Mutations in a nanobody against Acetobacterium pyridoxamine 5-phosphate oxidase

The target was pyridoxamine 5-phosphate oxidase from Acetobacterium.

Target sequence: MNEVISYLNECGVFFISTVDGAKPKVRPFGFVMDYEGKLCICTSNKKPFFSQIKSNPSVEICSSKGAKWMRLQGNAVVCTTPESQAKALAVMPMLSGMYSVGDGSFEIIAIEDGIADFNTMTGEHHQVTL

Starting nanobody, numbered sequentially along the chain: QVQLQESGGGLVQPGGSLRLSCAASGLTVSNYNMGWFRQAPGKEREFVAMIRWSGGSTDYADSVKGRFTISRDNGKNTVYLQMDSLKPEDTAVYYCAAALPWSFGVRNPEDIDSWGQGTQVTVSS

Folding the sequences together gives this model.
Amino acid sequence: MNEVISYLNECGVFFISTVDGAKPKVRPFGFVMDYEGKLCICTSNKKPFFSQIKSNPSVEICSSKGAKWMRLQGNAVVCTTPESQAKALAVMPMLSGMYSVGDGSFEIIAIEDGIADFNTMTGEHHQVTL
Amino acid sequence: QVQLQESGGGLVQPGGSLRLSCAASGLTVSNYNMGWFRQAPGKEREFVAMIRWSGGSTDYADSVKGRFTISRDNGKNTVYLQMDSLKPEDTAVYYCAAALPWSFGVRNPEDIDSWGQGTQVTVSS
Repeated sequence: MNEVISYLNECGVFFISTVDGAKPKVRPFGFVMDYEGKLCICTSNKKPFFSQIKSNPSVEICSSKGAKWMRLQGNAVVCTTPESQAKALAVMPMLSGMYSVGDGSFEIIAIEDGIADFNTMTGEHHQVTL
Repeated sequence: QVQLQESGGGLVQPGGSLRLSCAASGLTVSNYNMGWFRQAPGKEREFVAMIRWSGGSTDYADSVKGRFTISRDNGKNTVYLQMDSLKPEDTAVYYCAAALPWSFGVRNPEDIDSWGQGTQVTVSS
């Protein structure tokens, strides 16, 4: 798991795909943390992303830098608590400009059953299970 | 708590000008992508303009390019929309918007983290 989080932070921005009925959707994210052994992201429950993962938790994360990229597939699970919210705000204090513990909209999402594939343009590959 | 307060809306004749202001509290405007969206009656909220947190680069909807200018004053923690050569089609409620830095594609309302209350702009003879 540490290799996955480190790579996502090294890339700075990563992209999460979701299912919206029969249509694929994707958008950028810039926050990830290790919370109690789980890879976690955050969102607002007012965004379509949240509605999409509630309807279908299947997600894939893609990020790249130079000649290397990673794809992480898994299931998005809501794990919002005052404690997980507080941890997220401590990890990335700038989130406090938009969100706060218990504001009714700030959600912490774990990626469960995750399988990450790392690839290079020269054909190197390895897999990490979360 | 984040608050985005728009002002400067009103009634104006076609060809006229207005300047909208968005005063922010609870956030520092230079740390976020800031923008303007608008919503006409019976239509979905649509992108107007944005100014990026880093470097201050700007982007505009095709329908307003050359007529509208977004800017920010970091000392006043305020974002502006200068609207020139106004047309009846510009009639809408205008919303100030703020998004986290990784939401580079702020043209989509779903990527916005905080919205203002809106200010009415009406262009009518």

All structures and outcomes described here were computed, not measured.

The first design made Y32F in the binder's CDR1 and L100F in its CDR3. Y32 had packed against target M94 and M98 and hydrogen-bonded to the M94 backbone, while L100 had touched target L95 and M98. The pair was predicted to bind better than the start and became the reference, the design on which further mutations were built. F32 kept both methionines without the hydrogen bond, and F100 added target M94 and Y99, although binder D113 lost its hydrogen bond to Y99. Broader nonpolar packing probably outweighed the lost bonds, but neither mutation was tested alone.

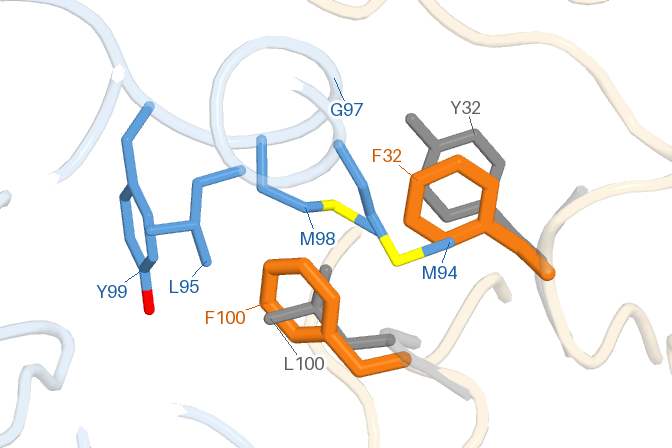
L100F and Y32F beside target M94, L95, M98 and Y99, with old side chains gray, new ones orange and target residues blue. These views use one predicted model apiece and draw its polar contacts as dashes; the text follows the consensus of the predictions, so the two can differ.

N31D, F100L and W102F were tried together. N31 had grazed target M94, F100 had covered target M94, L95, M98 and Y99, and W102 had rested on target V13, F29, G30 and M92. The design came out behind the reference in the prediction. D31 made no lasting contact, L100 kept only L95 and M98, and F102 only F29 and G30. The smaller side chains probably covered too little hydrophobic surface, despite a new salt bridge from binder E110 to target R27.

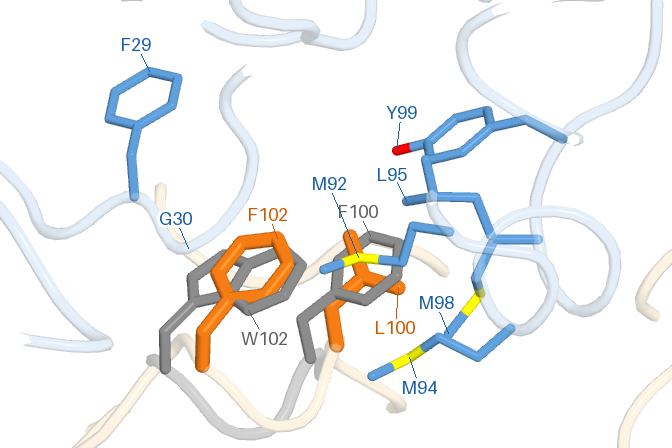
W102F and F100L with target F29, G30, M92, M94, L95, M98 and Y99.

S103F and I112D changed CDR3 residues that had only brushed target P28 and K47, respectively. The modelled interaction got much weaker. F103 packed against P28 and D112 stayed at the fringe of K47, so the contacts did not explain the loss.

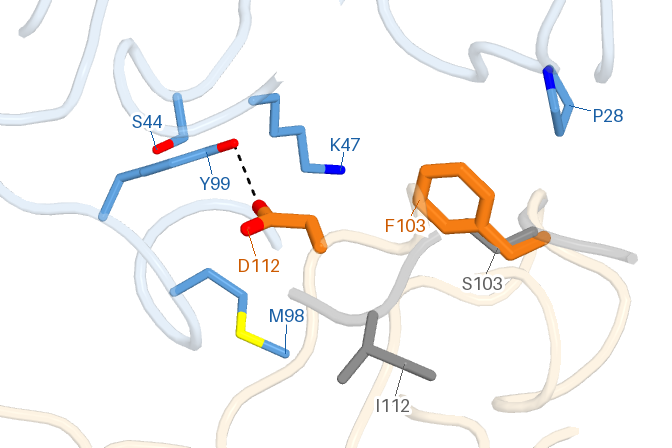
S103F and I112D near target P28, S44 and K47.

F32G replaced the ring lying on target M94 and M98, and E110Y replaced a CDR3 glutamate beside target P48. This design underperformed in silico. Y110 still met P48, but G32 had no stable contact, and binder S114 slipped off target M98. Losing the ring over the methionines was a plausible cause.

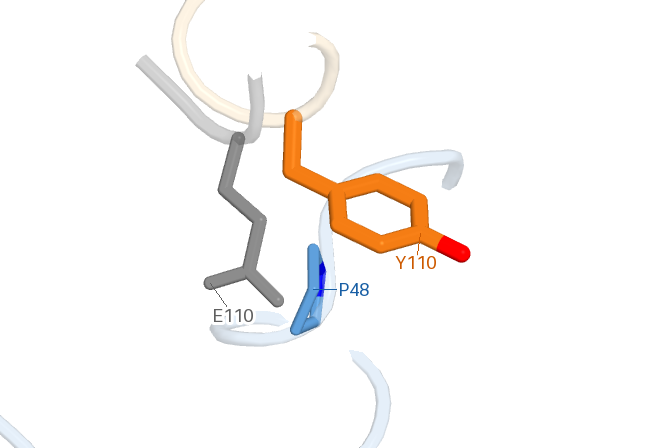
E110Y next to target P48.

The next design combined L27M in CDR1 with I112D and S114D in CDR3. L27 had leaned on target G97, I112 had skimmed target K47, and S114 had touched target M98. It was predicted to bind worse. M27 and D112 kept similar contacts, whereas D114 hardly reached M98. A carboxylate may have suited that nonpolar neighbour poorly.

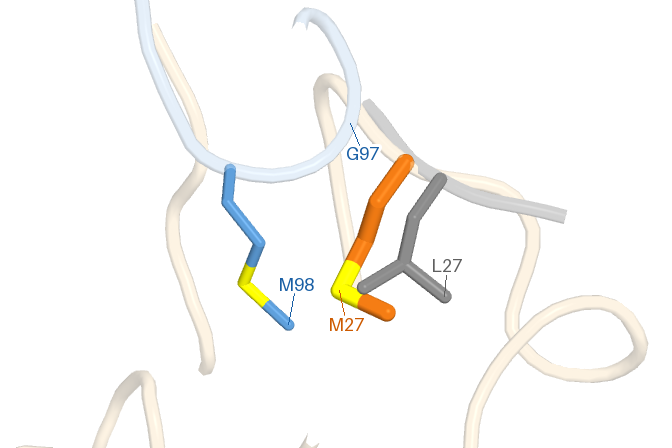
L27M beside target G97 and M98.

F100L and W102F were then paired with N31 unchanged, altering the ring on the target's M94 to Y99 stretch and the ring on target V13, F29, G30 and M92. The prediction put this design far behind the reference. L100 lost M94 and Y99, and F102 shifted to G30, M92, M94 and L95, while binder V2, L27 and F32 also lost contacts. Shrinking both residues probably loosened the fit. The contacts left unclear why the version with N31D had suffered less.

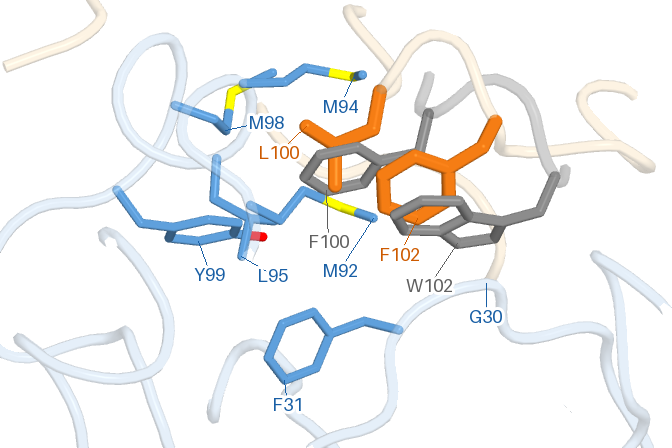
W102F and F100L among target G30, F31, M92, M94, L95, M98 and Y99.

F32L and P101A altered two binder residues that had packed against target M94, with F32 also meeting M98. The combination was predicted to be severely damaging. L32 retained only M98, and A101 had no steady partner. The aromatic and proline rings had probably covered M94 in a way their replacements could not, and proline may also have held CDR3 in shape.

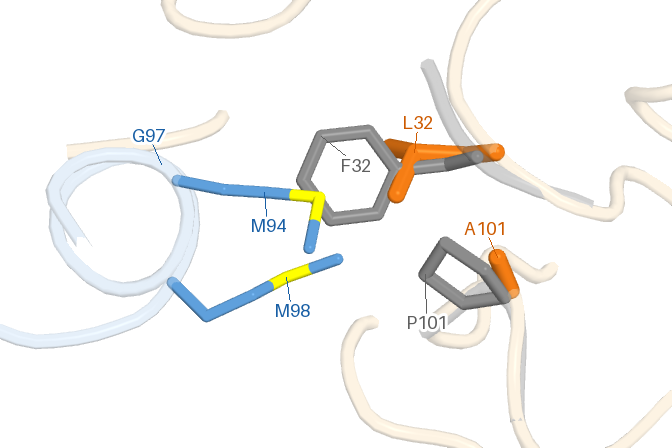
F32L and P101A with target M94, G97 and M98.

W102D and S114V changed the tryptophan on target V13, F29, G30 and M92 and the serine on target M98. The design underperformed badly in silico. It could not be placed reliably on the target, so its contacts were unknown. A small, charged residue on a largely hydrophobic patch was the likeliest problem.

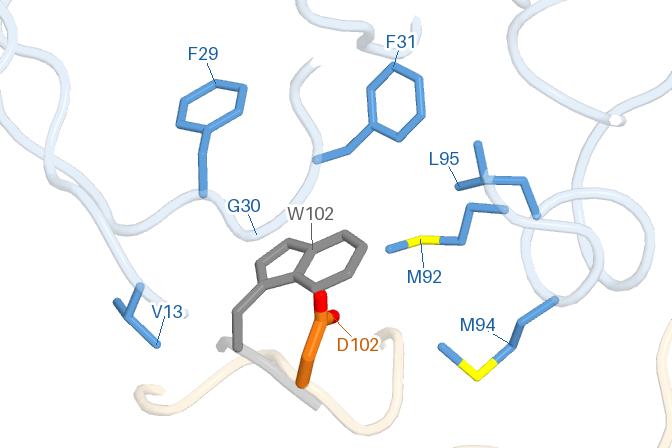
W102D with target V13, F29, G30, F31 and M92.

L27Y and F100M came next, where L27 had touched target G97 and F100 had spanned target M94, L95, M98 and Y99. The modelled interaction got weaker. Y27 moved onto M98, M100 kept everything except M94, and binder S114 lost M98. Like leucine, methionine at position 100 seemed to lack the breadth to reach M94.

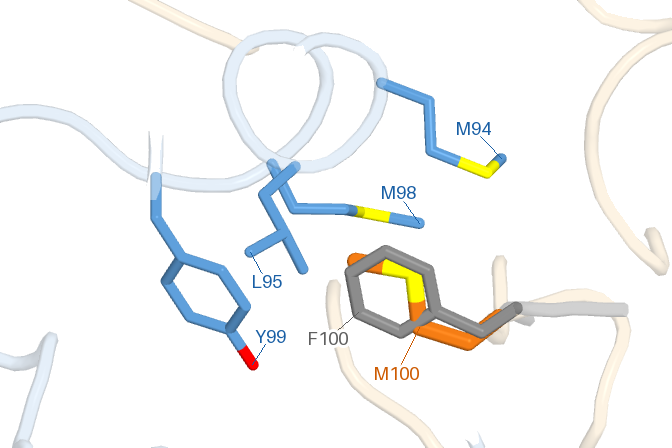
F100M against target M94, L95, M98 and Y99.

A98Y, F104M and D113Y all lay in CDR3. A98 had grazed target M98, F104 had touched target V13, and D113 had formed a salt bridge with target K47 while resting on M98. This design was predicted to bind much worse, and no dependable binding arrangement emerged. Removing the charge pair or crowding the interface with tyrosines could have been responsible.

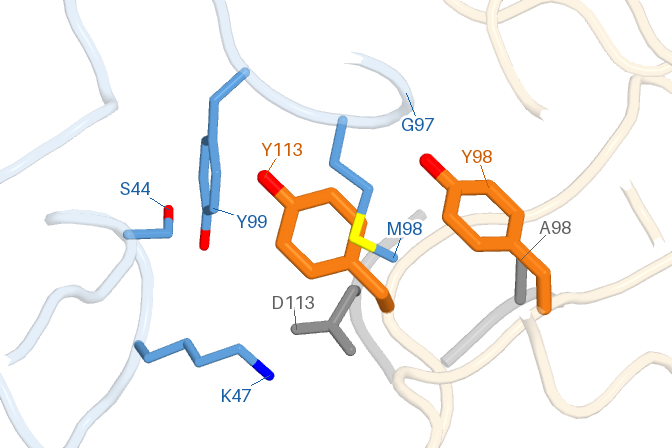
D113Y and A98Y near target K47, G97, M98 and Y99.

L27N and G105P replaced the CDR1 leucine on target G97 and a CDR3 glycine with no regular contact. The design came out ahead in the prediction and became the reference, adding both mutations to Y32F and L100F. N27 only brushed G97, and P105 remained without a steady contact. Binder Q1 now packed against target M98 and Y99 and hydrogen-bonded to target D103, while binder V2, F32 and F104 gave up some packing. The resettled N-terminus or a stiffer CDR3 may have helped.

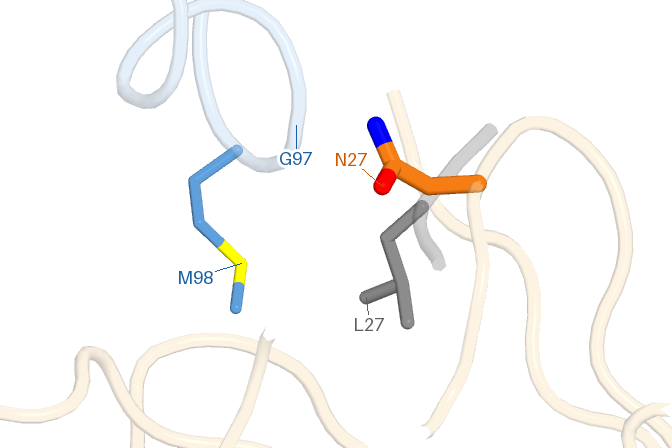
L27N beside target G97 and M98.

N27Q, W102L and I112Y were made on this reference. N27 and I112 had lightly touched target G97 and K47, respectively, and W102 had covered target V13, F29, G30 and M92. Predicted binding was far worse. Q27 settled on G97 and Y112 stayed marginal, but L102 left the patch for target P28, and binder F100 traded target M94 and Y99 for M92. Leucine probably could not substitute for a flat aromatic face.

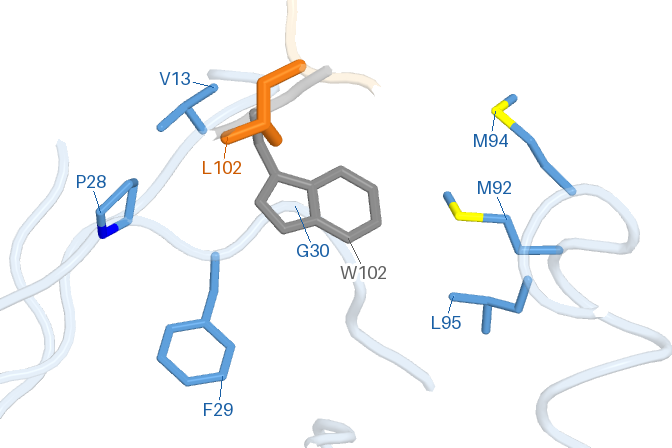
W102L with target V13, P28, F29, G30 and M92.

V29I and S30R changed CDR1 residues with no consistent contact, and E110D shortened the side chain on target P48. Together they were predicted to be advantageous, and all three entered the reference. I29 and R30 still had no steady partners, D110 kept P48, and binder N27 packed more closely on target G97. These small differences did not clearly explain the gain.

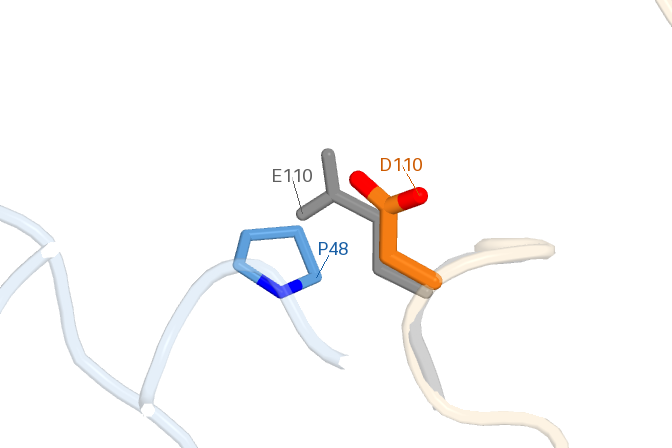
E110D next to target P48.

W102F was then combined with D111Y. W102 had still occupied target V13, F29, G30 and M92, and D111 in CDR3 had been just within reach of target R27 and K47. The modelled interaction became far weaker. F102 held only F29 and G30, and Y111 lay against target R27 and P28. Removing a negative charge near two basic residues may have compounded the reduced packing.

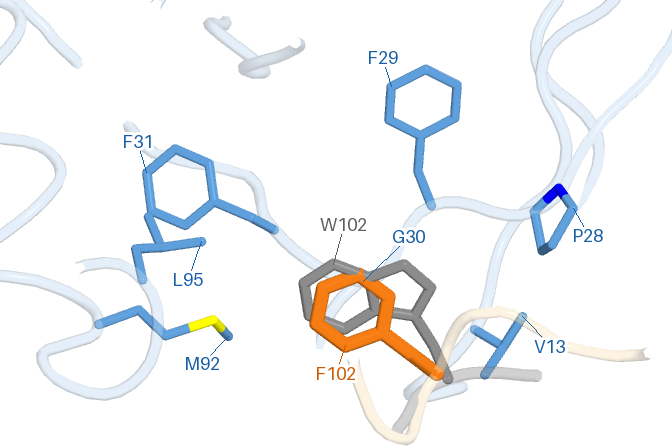
W102F with target V13, F29, G30, F31 and M92.

W102F was also paired with S103A, changing the same tryptophan and the adjacent serine, which had rested on target P28. The pair was predicted to be tolerated, with about the same result as the reference, which was retained. F102 kept target F29, G30 and M92, and A103 kept P28. Phenylalanine could apparently serve here, which cast suspicion on its earlier partner mutations, although S103A might have compensated for it.

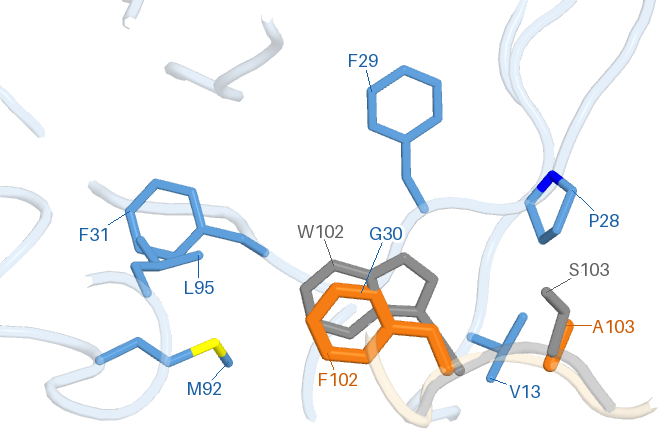
W102F and S103A with target V13, P28, F29, G30 and M92.

The best design overall carried L27N, V29I, S30R, Y32F, L100F, G105P and E110D. It was predicted to bind far better than the start, with a confidently modelled interface.

Final sequence: QVQLQESGGGLVQPGGSLRLSCAASGNTIRNFNMGWFRQAPGKEREFVAMIRWSGGSTDYADSVKGRFTISRDNGKNTVYLQMDSLKPEDTAVYYCAAAFPWSFPVRNPDDIDSWGQGTQVTVSS

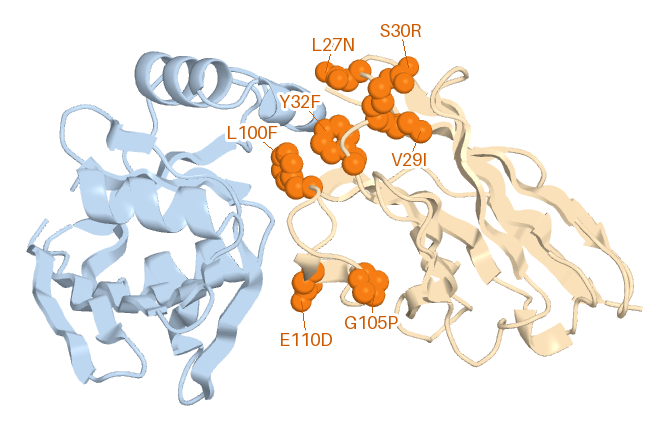
The whole final complex, with the target pale blue, the binder pale orange and side chains that differ from the start as orange spheres.

Against this target, the predictions favored aromatic cover of two hydrophobic surfaces. The target's M94, L95, M98 and Y99 were best served by phenylalanines at binder positions 32 and 100, with P101 alongside. The patch of target V13, F29, G30 and M92 called for an aromatic residue at binder position 102, with tryptophan the safer choice and phenylalanine tolerated in one setting. Around these, the favored design kept binder D113 paired with target K47, a small uncharged S114 on target M98, and Q1 and V2 against the target's S96 to Y99 stretch. Because mutations always came in groups, the cautions were inferences: the predictions disfavored designs that shrank binder positions 32, 100 or 101, put a nonaromatic residue at 102, introduced aspartate at 112 or 114, or replaced D111 or D113 with tyrosine.